Student: The site on this target, a cytoplasmic protein from Thermodesulfobacteriota, features a loop serine beside a largely hydrophobic helical surface. The binder is a nanobody.

The target sequence is: MKKNRTAIFAFKGNPICFVHVLLNAIDLHEKKAEVKIILEGEATKLIAELRKSEHSLHVLYEKAKELNLIDAVCRACAMKMGVLEVAETEGFRIADDMKGHAGMAPYLAQGYEIITL

The starting nanobody is: QVQLVESGGGLVQAGGSLRLSCAASGFTLSPQLQWWYRQAPGKEREWVAAIIPIGGRIWYADSVKGRFTISRDNAKNTVYLQMNSLKPEDTAVYYCNVFDMEATTDQYAYWGQGTQVTVSA

Here is the predicted structure of the unmutated complex.
Amino acid sequence: MKKNRTAIFAFKGNPICFVHVLLNAIDLHEKKAEVKIILEGEATKLIAELRKSEHSLHVLYEKAKELNLIDAVCRACAMKMGVLEVAETEGFRIADDMKGHAGMAPYLAQGYEIITL
Amino acid sequence: QVQLVESGGGLVQAGGSLRLSCAASGFTLSPQLQWWYRQAPGKEREWVAAIIPIGGRIWYADSVKGRFTISRDNAKNTVYLQMNSLKPEDTAVYYCNVFDMEATTDQYAYWGQGTQVTVSA
Repeated sequence: MKKNRTAIFAFKGNPICFVHVLLNAIDLHEKKAEVKIILEGEATKLIAELRKSEHSLHVLYEKAKELNLIDAVCRACAMKMGVLEVAETEGFRIADDMKGHAGMAPYLAQGYEIITL
Repeated sequence: QVQLVESGGGLVQAGGSLRLSCAASGFTLSPQLQWWYRQAPGKEREWVAAIIPIGGRIWYADSVKGRFTISRDNAKNTVYLQMNSLKPEDTAVYYCNVFDMEATTDQYAYWGQGTQVTVSA
């Protein structure tokens, strides 16, 4: 049976919320499902916080990056949160297809189911 | 109040063993993320072993695989790190860390005070 493709749009910058994004993405990946994380809203600021080796979610975040699960960072949101340069330095794709924001439409067109967290 | 207290560190010769304990109070360790980290002098803190709440998965850093074992005793609310075949490069302060996935406050990550492990040649 072919597994579904999942696009997880993370909006909340609270690590308590984001830990579930990371855990589900890694779990789906290990189960051979196609999964992508898109960082939006306040969640974009987490790239500056989680890259620090002393952050409790650092290892999960680095694993997600190693597995190429973080597909895009919203340009407008990253600018507002002051992390656009960090996102560029980390090599993330910066998405702005929806008037400066990362839209859901391209993922739907590719057959992804959208989950927001 | 949440507290994590490490114990079990000490001086040991290379090839020896130590068992570190991290006793938690103020919350229940399961099903939280539980980590062992270490920090050698002049180096950044690095993770060593983890219990991940995805089916109880256990991850180890490559440098310790096959030598270190993380475990948890739910009745004692304590996580352990069994360290075997110790090498001088394992010398560090060892910290336990918990991410409280059920936190209702802004405080969701906790660190112990650390316990010194010294491995002599």

How do they meet?

Tutor: Every structure and outcome here is computed, and none is measured. Numbering is sequential along each chain, without an antibody scheme. That serine, target S56, hydrogen-bonds with binder W35 and N97. Binder F99 lies against target P15, I16, V19, S56 and L57, while binder W59 covers target I26, V59, L60 and K63. Binder R57 forms salt bridges with target D27 and E30.

Student: The first trial changes the binder from A to Q at position 109. Is that an upgrade?

Tutor: No, it is predicted to be more of a sidegrade. In CDR3, A109 only grazes target S56, whereas Q109 rests against it and forms a hydrogen bond. The cost of taking an amide out of water may offset that bond. The starting design remains the running best.

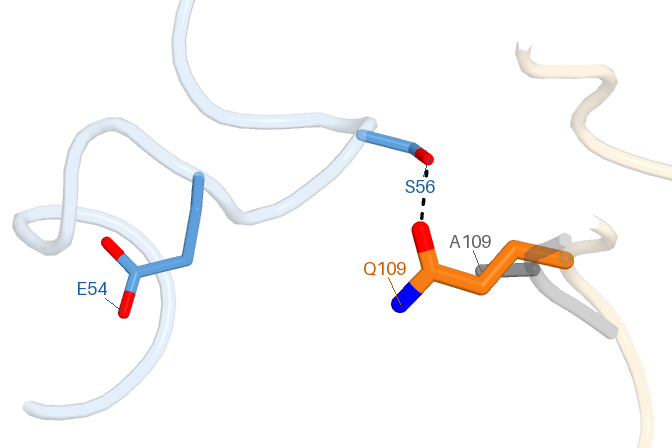
A to Q at position 109 beside target E54 and S56, with the old side chain gray, the new one orange and target residues blue. In every panel, a dashed line is a polar contact in that particular model; only those that persist from model to model count as bonds in the text.

Student: Is binding impaired by combining W to H at position 35, I to W at 54, W to R at 59 and A to V at 103?

Tutor: Yes, predicted binding is severely impaired. Originally, W35 and W59 share target V59 and L60, I54 touches target L23 and D27, and A103 meets target I16. The variant cannot be placed reliably. Losing aromatic cover may matter, but no substitution can be singled out.

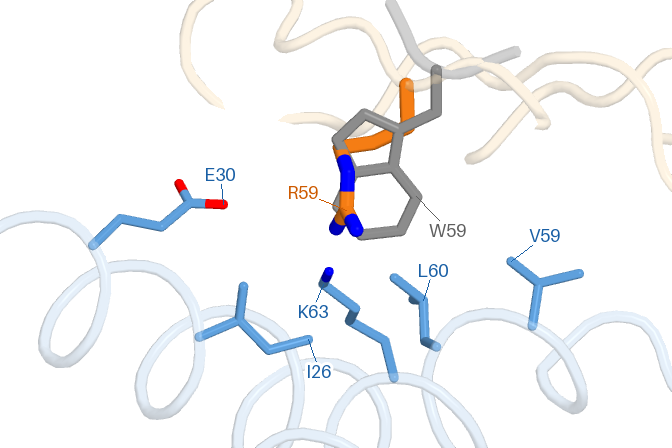
W to R at position 59, with target I26, E30, V59, L60 and K63.

Student: Do L to K at position 33, P to R at 53, W to Y at 59 and Y to R at 108 do anything to binding at all?

Tutor: Yes, together they greatly weaken it in the prediction. The old residues all meet hydrophobic partners, including target L60, L23, P15 and I16. No dependable arrangement emerges for the new ones, plausibly because positive charges suit that surface poorly.

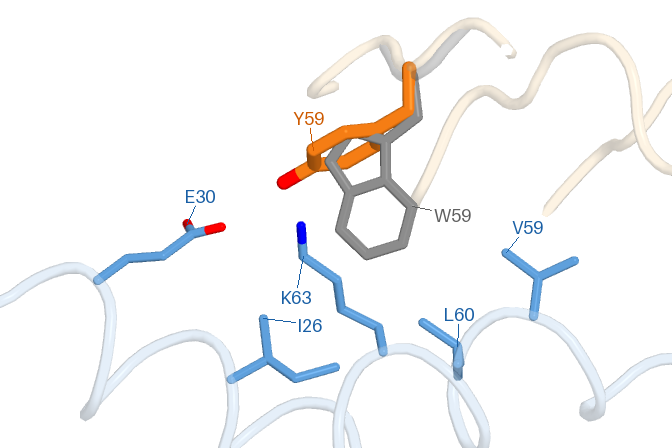
W to Y at position 59, laid onto the earlier design's pose, with target I26, E30, V59, L60 and K63.

Student: Does the variant with W to F at position 35 show enhanced affinity over the running best?

Tutor: No, its predicted affinity is comparable, so W35 stays. This CDR1 tryptophan hydrogen-bonds to the backbone of target S56 and touches target V59 and L60. Phenylalanine cannot donate that bond but still rests on target S56 and V59, suggesting that the indole is dispensable.

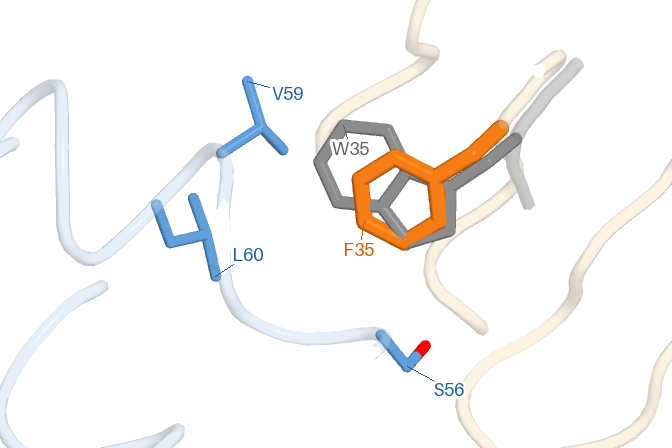
W to F at position 35, with target S56, V59 and L60.

Student: Is it an upgrade to combine I to E at position 52, N to D at 97, F to L at 99 and A to T at 109?

Tutor: No, a large predicted downgrade, with no trustworthy binding geometry. Beforehand, I52 skims target L23 and L60, N97 and A109 sit by target S56, and F99 covers the hydrophobic patch. Burying acids or losing the ring could each be responsible.

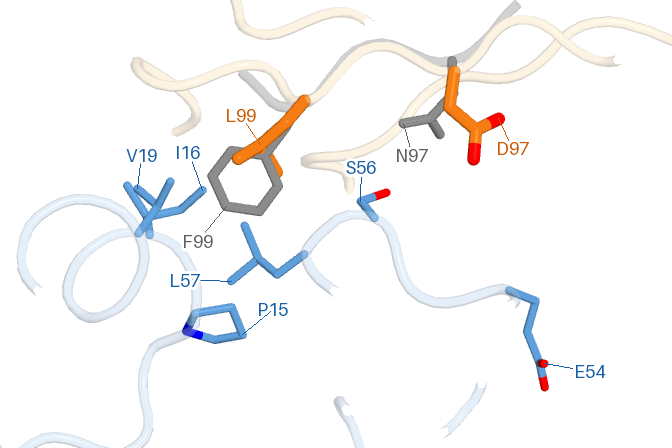
F to L at position 99 and N to D at 97, with target P15, I16, V19, E54, S56 and L57.

Student: Is binding impaired by I to S at position 52 alone?

Tutor: Yes, it is predicted to be impaired. I52, in CDR2, only brushes target L23 and L60, and serine keeps no consistent contact. So light a touch hardly explains the loss; isoleucine may also support neighbouring binder side chains.

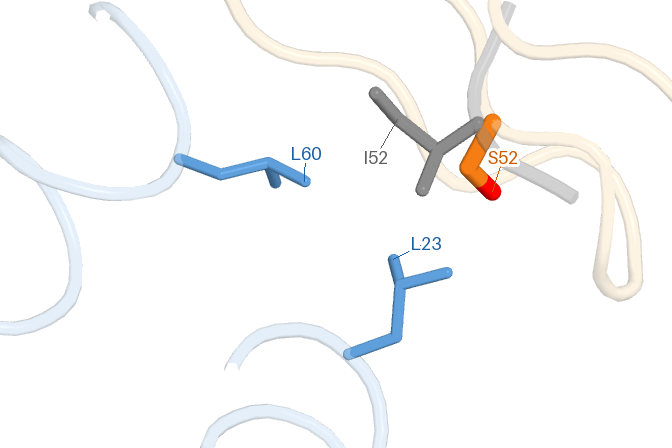
I to S at position 52, with target L23 and L60.

Student: Does pairing R to K at position 57 with F to G at 99 do anything to binding?

Tutor: Yes, it sharply weakens modelled binding, leaving the nanobody's placement uncertain. Lysine keeps the charge that R57 offers target D27 and E30, while glycine removes the whole ring from the patch around target V19. That makes glycine the likelier cause, though it is not isolated.

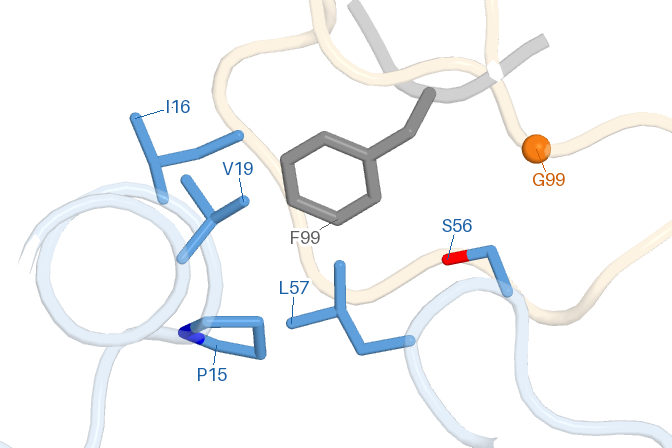
F to G at position 99, with target P15, I16, V19, S56 and L57.

Student: Does L to F at position 33 enhance affinity over the running best?

Tutor: No, expected affinity is diminished. L33, in CDR1, touches target L60, and phenylalanine also reaches target V19 and L23. However, binder W59 loses its contact with target V59. The ring may crowd the interface, so extra contacts need not help.

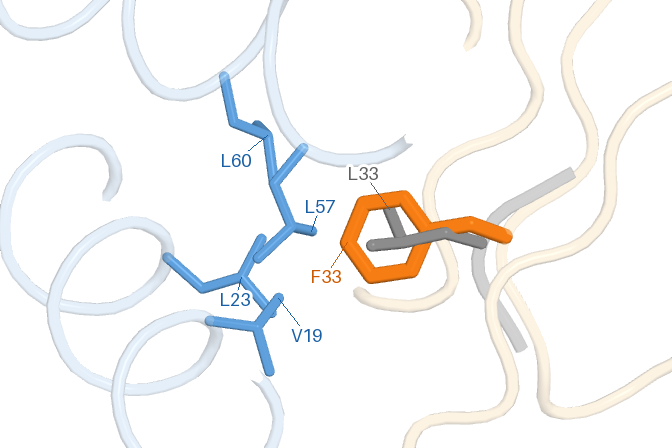
L to F at position 33, with target V19, L23, L57 and L60.

Student: What about W to Q at position 35, N to Q at 97, Y to W at 108 and A to Q at 109? Is that an upgrade?

Tutor: Yes, a predicted upgrade, and it becomes the running best. Q35 keeps the bond to the backbone of target S56 but gives up target V59 and L60. Q97 leans on that serine instead of bonding, while Q109 bonds to its backbone and side chain. W108 retains target P15 and I16 and adds target H55, as binder L33 loosens from target L60. Amides and a broader ring plausibly suit this loop, but the credit belongs to the set.

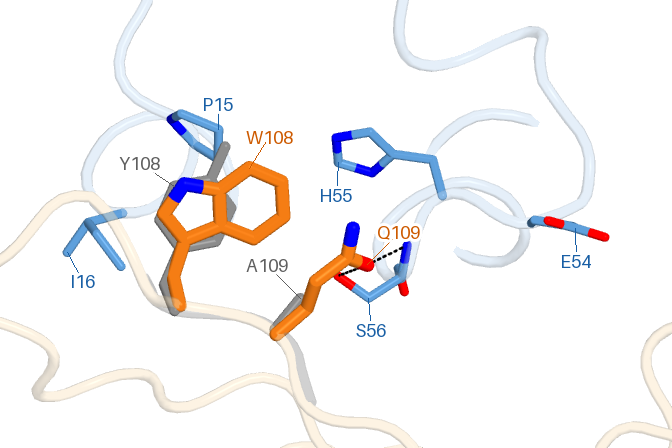
Y to W at position 108 and A to Q at 109, with target P15, I16, E54, H55 and S56.

Student: Is binding impaired by reverting Q to W at position 35 and W to Y at 108?

Tutor: Yes, impaired, according to the prediction. W35 keeps the backbone bond and regains target V59, and binder L33 returns to target L60, but Y108 lacks the contact with target H55. Q35, W108 or both therefore seem to contribute, and both stay.

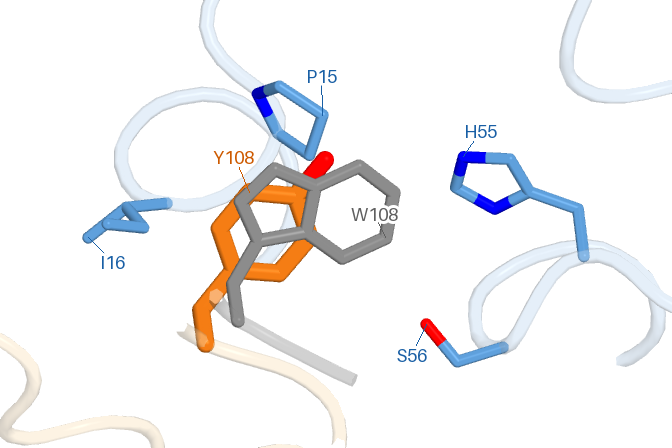
W to Y at position 108, with target P15, I16, H55 and S56.

Student: Do R to L at position 57 and F to K at 99 affect binding at all?

Tutor: Yes, they weaken computed binding drastically, and no credible complex results. Leucine cannot replace the salt bridges to target D27 and E30, and lysine brings charge where F99 meets target I16, V19 and L57. Either mismatch could be costly.

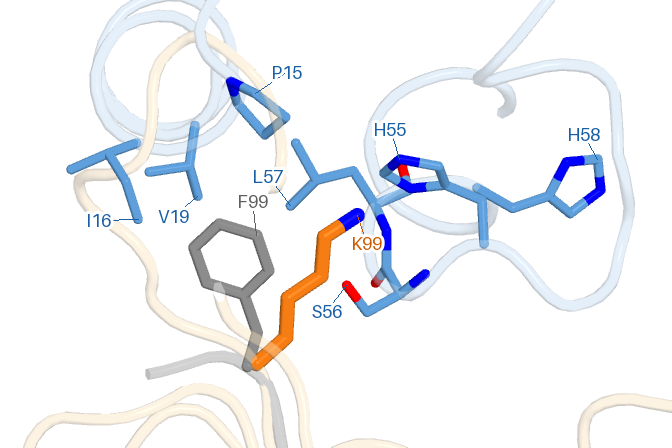
F to K at position 99, laid onto the earlier design's pose, with target residues including P15, I16, V19 and L57.

Student: Does the variant with L to R at position 33 and I to V at 52 show enhanced affinity?

Tutor: No, predicted affinity is greatly diminished. In the running best, L33 sits at the fringe of target S56, L57 and L60, and I52 presses on target L60. The new contacts are uncertain. Burying arginine looks harsher than trimming isoleucine, but the trial cannot separate them.

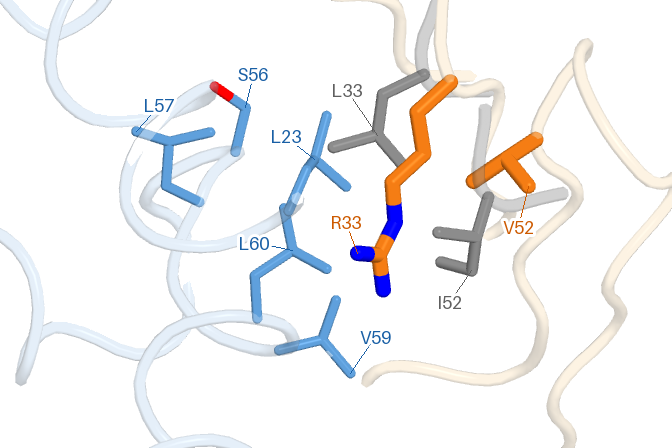
L to R at position 33 and I to V at 52, laid onto the earlier design's pose, with target L23, S56, L57, V59 and L60.

Student: Is I to T at position 52, with W to R at 59, F to Y at 99 and Q to Y at 109, an upgrade?

Tutor: No, a steep predicted downgrade, without a convincing fit. The substitutions alter the cover that I52 and W59 give target L60, add a hydroxyl to the ring near target V19, and remove the amide bonded to target S56. Their individual costs are unknown.

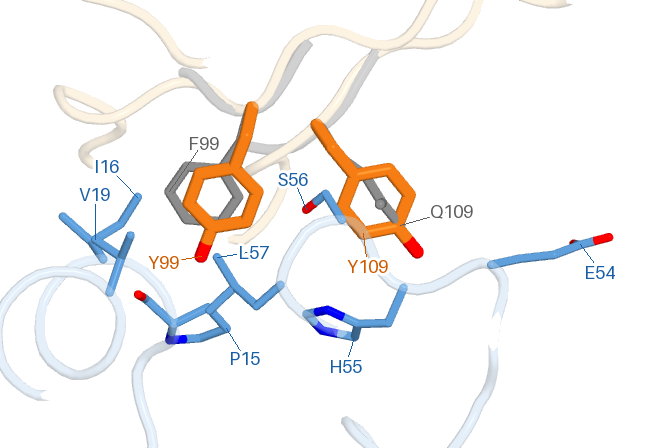
F to Y at position 99 and Q to Y at 109, laid onto the earlier design's pose, with target residues including I16, V19, S56 and L57.

Student: Is binding impaired by I to S at position 54?

Tutor: No, predicted binding is preserved, and the running best is unchanged. I54, in CDR2, lies against target L23, I26 and D27. Serine merely grazes target L23, which binder P53 lets go. New hydrogen bonds, from binder Y37 to the backbone of target S53 and from binder Q97 to target S56, may compensate.

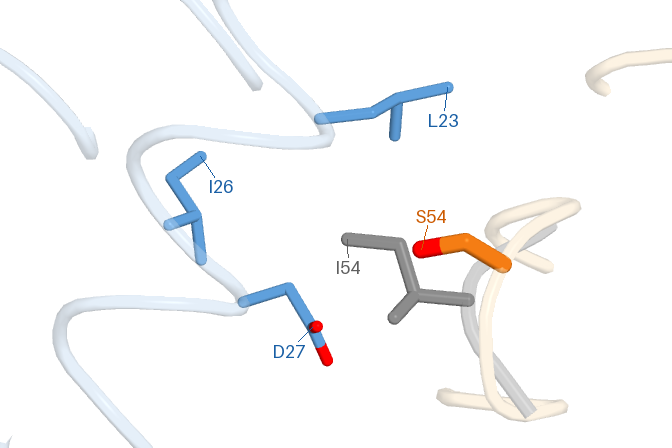
I to S at position 54, with target L23, I26 and D27.

Student: Does Q to S at position 34 do anything to binding at all?

Tutor: Yes, it strengthens predicted binding and is carried forward. Neither side chain at this CDR1 position steadily touches the target. Elsewhere, binder framework residue Y37 gains a bond to the backbone of target S53 and contact with target E54, while binder Q97 bonds to target S56. The effect seems indirect, perhaps through how the nanobody settles against the loop.

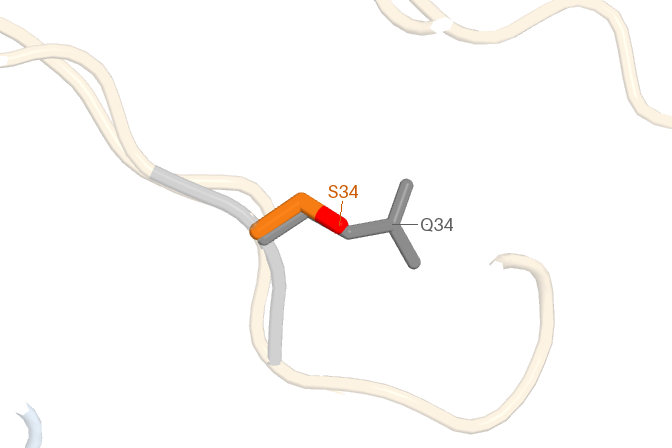
Q to S at position 34, with no target residue close enough to draw.

Student: Do L to I at position 33 and I to Q at 54 enhance affinity over the running best?

Tutor: Yes, predicted affinity is enhanced, and both are kept. I33 stays peripheral, brushing target V19 in place of S56, along with target L57 and L60. Q54 holds target L23 but not D27. Binder P53 leaves target L23, and binder R57 loses its bridge to target D27 and its packing on target E30. These losses do not explain the gain, though glutamine may suit a partly exposed position.

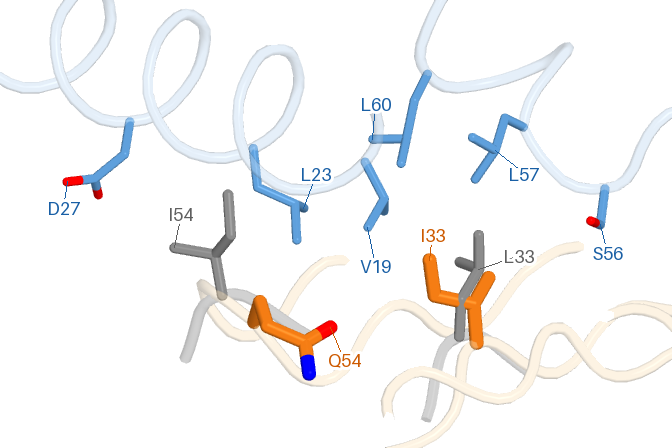
I to Q at position 54 and L to I at 33, with target V19, L23, D27, S56, L57 and L60.

Student: Which design comes out best overall?

Tutor: That one, which is predicted to bind far better than the start. It carries I33, S34, Q35, Q54, Q97, W108 and Q109.

Its sequence is: QVQLVESGGGLVQAGGSLRLSCAASGFTLSPQISQWYRQAPGKEREWVAAIIPQGGRIWYADSVKGRFTISRDNAKNTVYLQMNSLKPEDTAVYYCQVFDMEATTDQWQYWGQGTQVTVSA

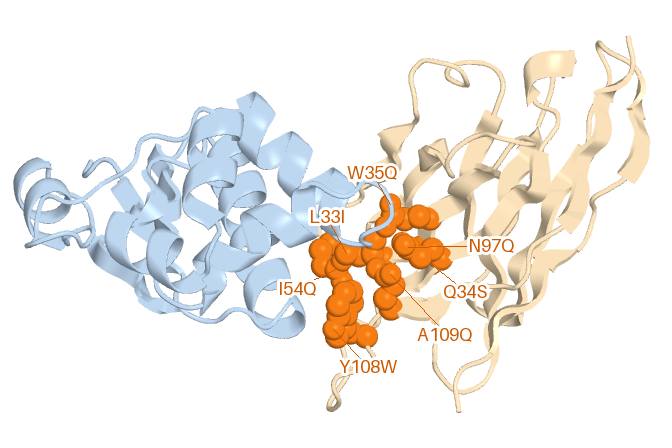
The whole final complex, with the target pale blue, the binder pale orange and side chains that differ from the start as orange spheres.

Student: So what does this target want from a binder?

Tutor: The predictions favor hydrophobic cover for the helices: binder F99 and W108 around target P15 and I16, and binder I52 and W59 over target L60. For the loop they favor hydrogen-bonding partners, with binder Q35 and Q109 at target S56, and binder Y37 and Q97 at the backbones of target S53 and E54. Binder R57 and R45 pair with target E30 and E54 respectively. In the binder, serine is preferred to glutamine at 34, position 33 suits a medium aliphatic side chain, and 54 tolerates polar ones.

They disfavor phenylalanine at binder position 33, serine at 52, and combinations that bring charge onto the hydrophobic surface. They also favor retaining binder R57, W59 and F99, although each is only ever replaced alongside other substitutions.